Mutating a nanobody against a protein adenylyltransferase

The target was a protein adenylyltransferase from Thermoprotei, possibly a single domain of it: MKPLKIKDRAVVKYNQEHWNILKKKRSKATKLLRTFRQRGLVSYVNGSVARGDVHRDSDIDIVFLHPVPTFMVEDAIYAEKFHISHKEIVQATPSSTPKAYIYLDEETCIHIPLGHFTPREEEFYRFGGLVSLKELLNDVRVPGVNKRLLVVIPVREGHVEFSVIGVESYVANILEISVDVIYERVKMLLRRDEKGRTGVFIKKILPADANIEEEARKLAQSSPSFRKRVRELLS

The starting nanobody, numbered sequentially like the target, was: QVQLQESGGGLVQAGGSLRLSCKASGITIKGKTMTWYRQAPGKERELVALIIFEDFTYTVDSVKGRFTISRDNVQNTVYLEMNNLKPEDTAVYYCNAIDHKKRRDYWGQGTQVTVSS

All structures and outcomes here are model predictions, and none has been checked by experiment.

The first candidate was G31F+F53V+Y58H. The binder's G31, in CDR1, had no stable contact, while in CDR2, F53 lay against target L4, F162 and Y170, and Y58 against V11. Predicted affinity was higher, and this became the parent sequence. F31 reached target Y170 and N173, V53 retained only Y170, and H58 still met V11. The added ring at 31 may have outweighed the smaller side chain at 53, but the mutations were not tested separately.

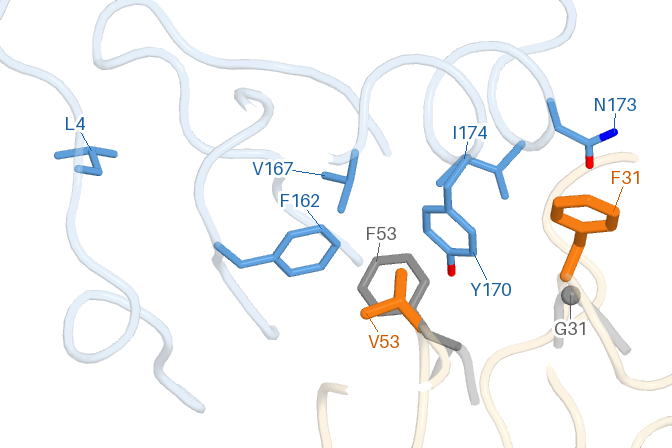
F53V and G31F near target F162, Y170 and N173, with old side chains gray, new ones orange and target residues blue. Each close-up shows one of several predicted models, with close polar atoms joined by dashes; some don't hold up in repeat predictions, and the text doesn't count them.

H100M+K101R changed CDR3, where H100 touched target P143, I153 and I174, and K101 touched E176 and hydrogen-bonded to N173. The result was a large predicted loss. M100 kept the same neighbors, and R101 kept the hydrogen bond and added a salt bridge to target E176. Although binder F31 lost target Y170, the contacts did little to explain so steep a drop.

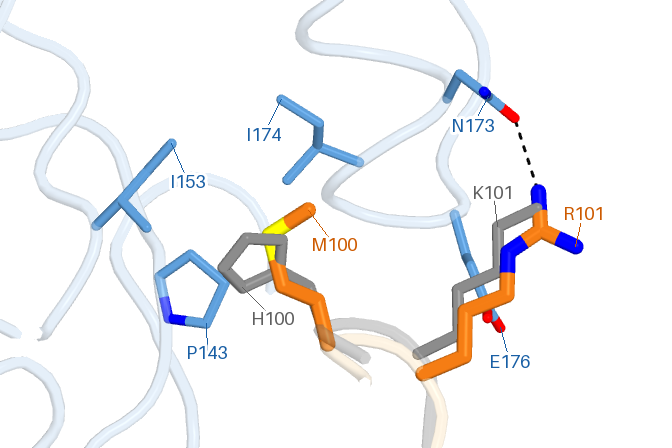
H100M and K101R with target P143, I153, N173, I174 and E176.

R103G removed a CDR3 side chain that packed against target E135 and V142, formed a salt bridge with E135 and hydrogen-bonded to the L130 backbone. It was predicted to diminish binding. Glycine only grazed target V140, and binder H100 lost target I174. Arginine probably suited this site because it combined a long nonpolar stem with a charged, hydrogen-bonding tip.

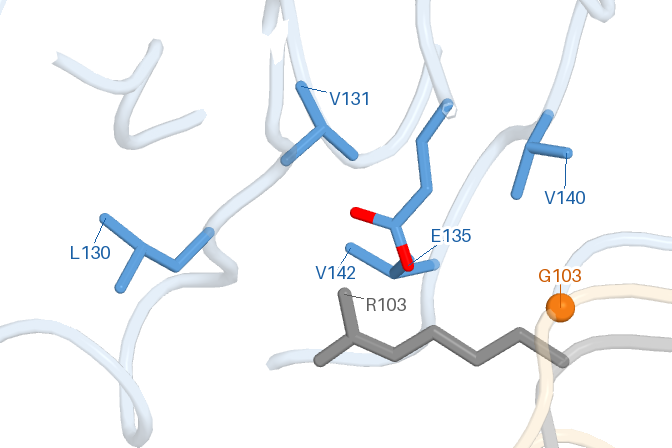
R103G with target L130, E135, V140 and V142.

T33M lengthened a CDR1 residue that had only brushed target I153. This candidate was predicted to bind more weakly. Methionine reached target I153 and V155, but binder I98 lost V155, and binder K101 lost its hydrogen bond and packing with target N173. The longer side chain seemed to gain its contacts at the expense of CDR3.

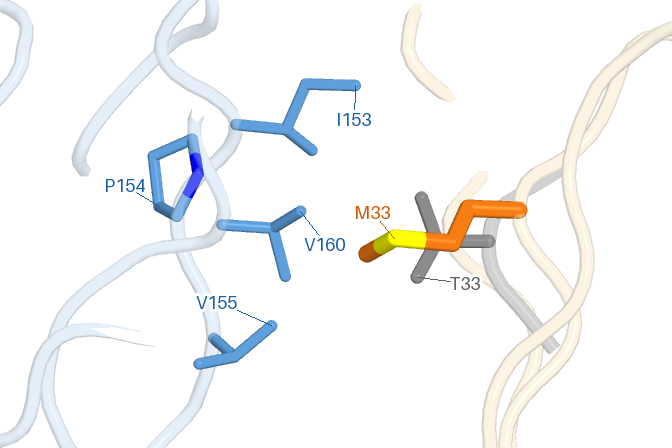
T33M beside target I153, V155 and V160.

In K30E+I52V, the binder's K30 in CDR1 had made only marginal contact with target Y170, and I52 in CDR2 had rested on F162. The pair gave a predicted gain and became the parent sequence. E30 had no lasting contact, whereas V52, though smaller than isoleucine, touched target V160, F162 and Y170. CDR2 may have settled better onto this hydrophobic patch, although the charge reversal at 30 could also have contributed.

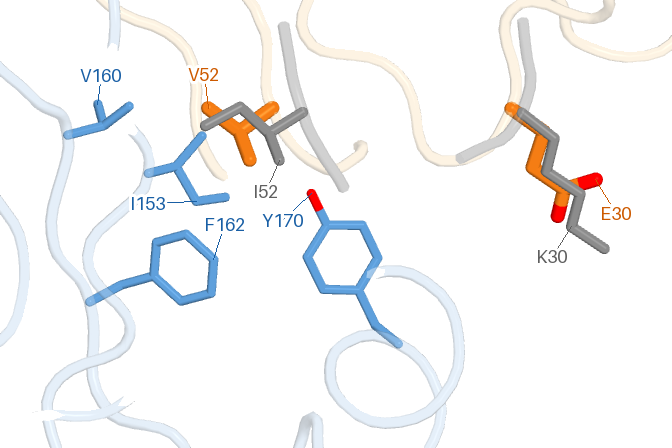
I52V and K30E with target V160, F162 and Y170.

F56W enlarged a CDR2 ring that lay against target R9, V160 and F162. Predicted affinity was essentially unchanged, and the parent sequence was kept. Tryptophan held on to target R9 and V160 but not F162, and binder V52 lost V160. The site apparently accepted a larger aromatic ring without profiting from it.

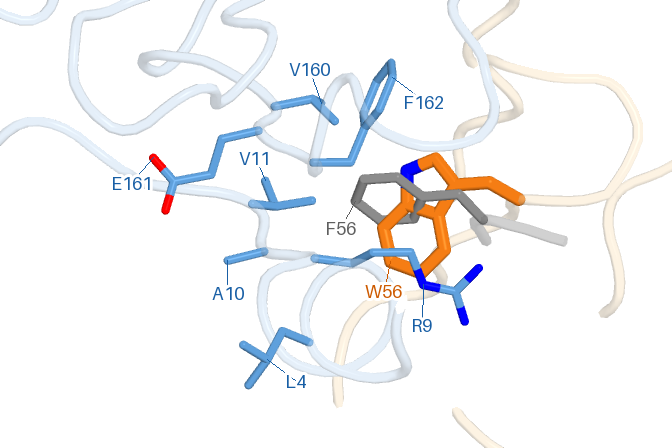
F56W among target R9, V160 and F162.

V53L added one carbon to a binder residue that touched only target Y170. It was predicted to boost binding and was carried forward as the parent sequence. Leucine spanned target F162, V167 and Y170, probably because branching farther from the backbone let it reach more of this hydrophobic surface. Elsewhere, binder F31 gained target I174 and binder D55 formed a salt bridge with target R9, while binder V52 lost V160.

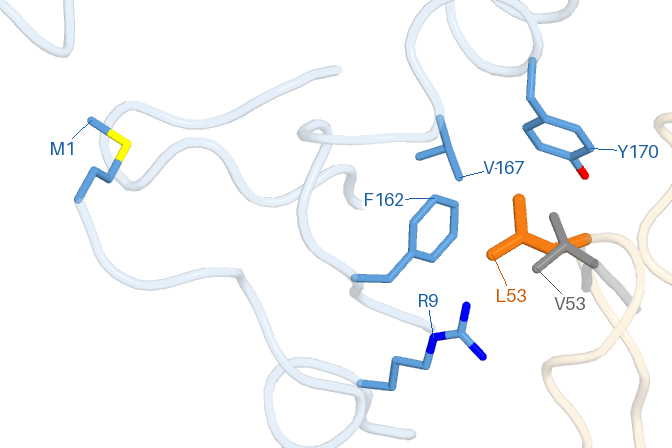
V53L with target F162, V167 and Y170.

L50Y+D55E+F56Y altered three CDR2 residues. L50 had touched target V11 and V160, D55 had paired with R9, and F56 had covered R9, A10, V160 and F162. Predicted affinity was much lower. Y50 kept both neighbors, but E55 lost the salt bridge, Y56 traded target A10 and V160 for L4, and binder L53 lost F162. A new backbone hydrogen bond between binder T57 and target R9 evidently did not compensate. The extra bulk and polarity may have disturbed the loop's fit, though no single mutation could be blamed.

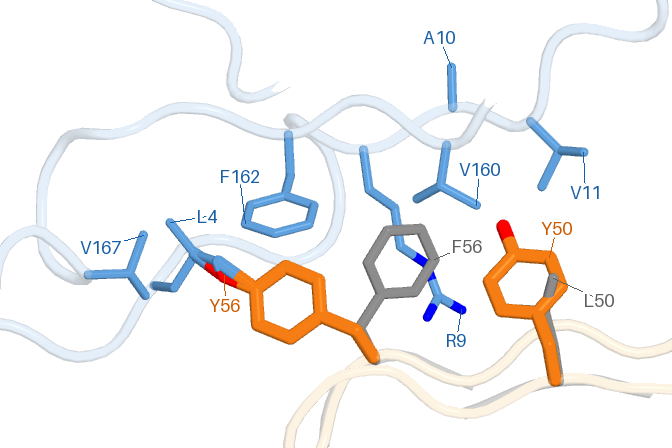
F56Y and L50Y with target R9, A10, V11, V160 and F162.

F31G+L53A shortened two binder residues, F31 on target Y170, N173 and I174, and L53 on F162, V167 and Y170. A predicted loss followed. G31 only skimmed target Y170 and I174, A53 kept Y170 alone, and the salt bridge from binder D55 to target R9 disappeared. Less nonpolar surface was probably buried around target Y170.

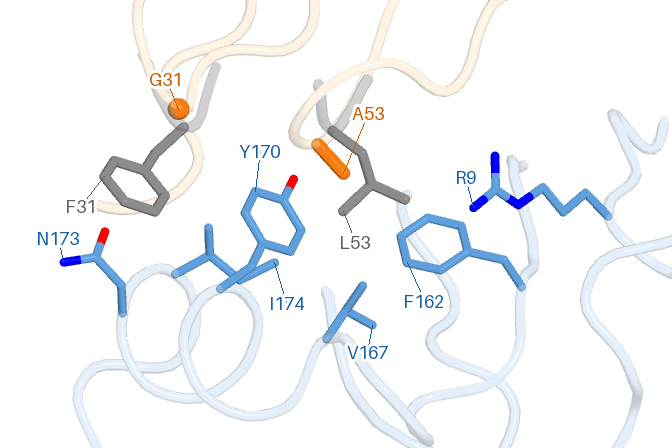
L53A and F31G near target F162, V167, Y170 and I174.

The next candidate was F31I+L50V+D55E. In the parent sequence, F31 met target Y170, N173 and I174, L50 met V11 and V160, and D55 paired with R9. It was predicted to bind far more weakly. The nanobody shifted on the target: I31 had no stable contact, V50 kept only target V160, and E55 lay against L4 and Y170. Binder V52 and L53 both lost target F162. Binder K32 gained a salt bridge with target E176, but binder E30 came near that same negative charge. Weakening several anchors together may have allowed the shift.

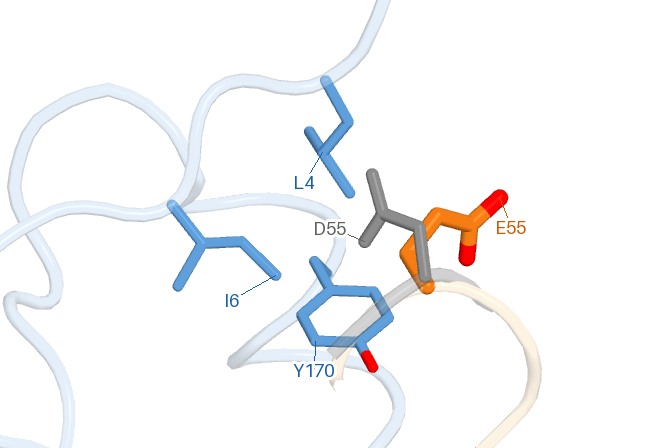
D55E near target L4, I6 and Y170, with the old binder laid onto the new pose.

L53V+H100L+K101S changed both CDR2 and CDR3. L53 had touched target F162, V167 and Y170, H100 had touched P143, I153 and I174, and K101 had met N173 and E176. Predicted affinity fell sharply. No reliable binding arrangement emerged, so new contacts could not be assigned. Valine at 53 had been compatible with earlier complexes, which cast suspicion on the CDR3 mutations or on the combination.

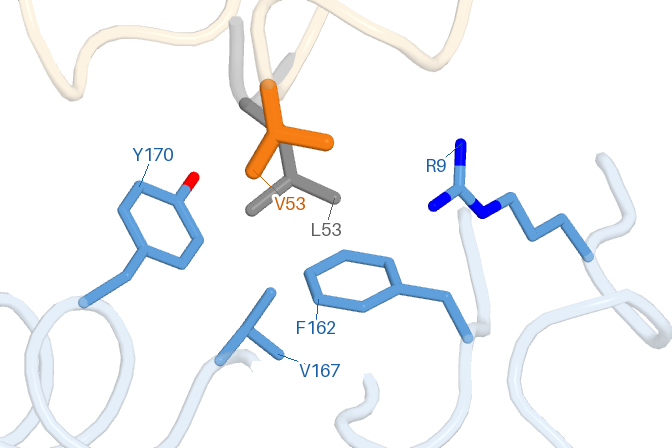
L53V with target F162, V167 and Y170.

L50G+L53H replaced two CDR2 leucines, one on target V11 and V160 and the other on F162, V167 and Y170. The pair was predicted to diminish binding greatly. G50 made no persistent contact, and H53 exchanged target F162 for M1. Binder V52 gained a backbone hydrogen bond with target Y170, but the salt bridge to target R9 was lost. Removing one nonpolar side chain and making another polar probably suited this hydrophobic surface poorly.

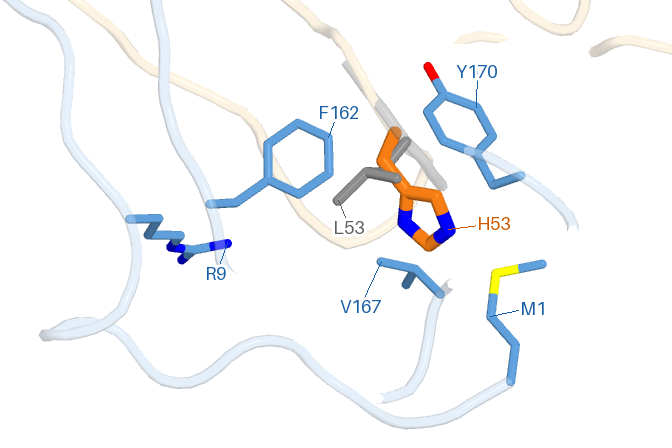
L53H with target M1, F162, V167 and Y170.

L53I+R103V combined changes to the leucine on target F162, V167 and Y170 and the arginine that engaged target L130, E135 and V142. The predicted loss was large. I53, branched close to the backbone like valine, reached only target Y170. V103 touched target V140 and V142 but could form neither the salt bridge nor the hydrogen bond. Both losses probably mattered, in line with the single mutations at these positions.

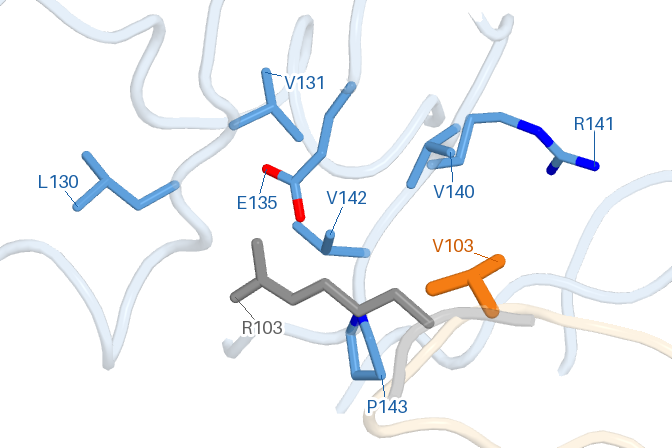
R103V with target L130, E135, V140 and V142.

L53I+D55E+K101R made three conservative substitutions, where L53 had touched target F162, V167 and Y170, D55 had paired with R9, and K101 had touched E176 and hydrogen-bonded to N173. Predicted affinity was lower. I53 again kept only target Y170, E55 swapped the salt bridge for a backbone hydrogen bond with R9, and R101 gave up N173 while gaining I174 and a salt bridge to E176. Preserving charge and hydrophobicity was apparently insufficient when side-chain shape changed.

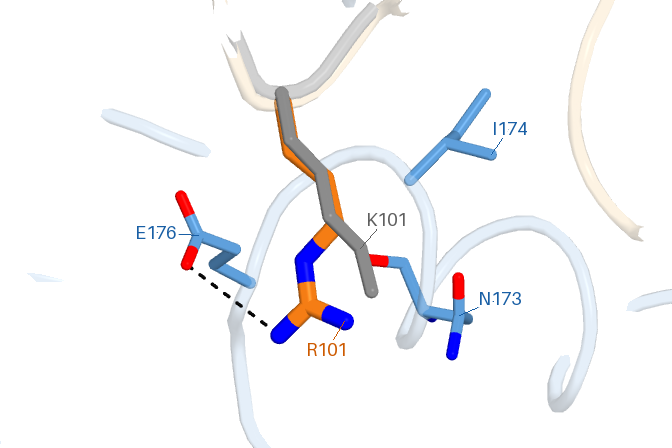
K101R with target N173, I174 and E176.

F31Y added a hydroxyl to the binder's ring on target Y170, N173 and I174. It was predicted to bind about as tightly as the parent sequence, which was retained. Tyrosine kept all three contacts, suggesting that the ring did the work and the hydroxyl added little.

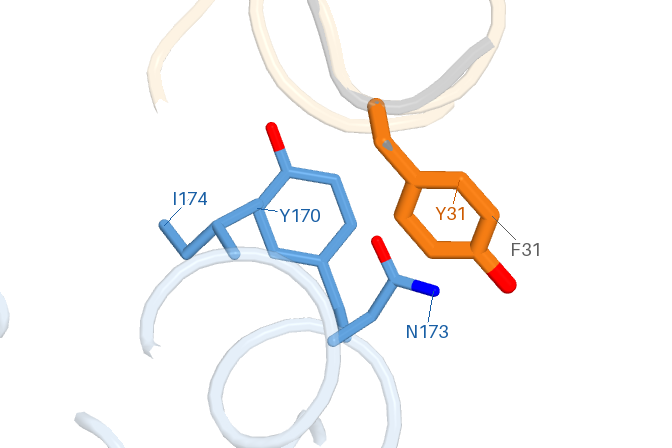
F31Y against target Y170, N173 and I174.

The best design was the V53L candidate, which differed from the start by K30E+G31F+I52V+F53L+Y58H. It was predicted to bind far more tightly than the starting nanobody, with a confidently modelled interface.

Its sequence was: QVQLQESGGGLVQAGGSLRLSCKASGITIEFKTMTWYRQAPGKERELVALIVLEDFTHTVDSVKGRFTISRDNVQNTVYLEMNNLKPEDTAVYYCNAIDHKKRRDYWGQGTQVTVSS

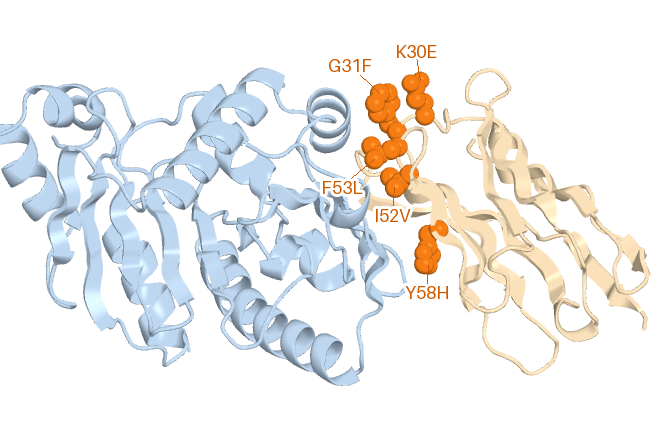
The whole final complex, with the target pale blue, the binder pale orange and side chains that differ from the start as orange spheres.

Overall, the predictions favored well-fitted nonpolar side chains on the target surface formed by V160, F162, V167 and Y170. The clearest preference was for leucine over valine at binder position 53. Around it, the best design used L50 and V52, with phenylalanine at 56, where tryptophan served about equally. Position 31 took either phenylalanine or tyrosine against target Y170, N173 and I174.

Among polar contacts, the predictions favored keeping binder R103 against target E135 and the L130 backbone. They also supported binder D55 at target R9, H100 at P143, I153 and I174, and K101 at N173 and E176, though these three were changed only in combinations. The binder's framework Y37, hydrogen-bonded to target E157, and I98, against target V155, were never varied.

The predictions argued against methionine at binder position 33, against stripping the side chain from 103 and, less certainly, against shrinking 31 or 50 or placing a polar or beta-branched residue at 53. Several candidates gained a contact or salt bridge yet had lower predicted affinity, so a new interaction had to be weighed against those lost around it.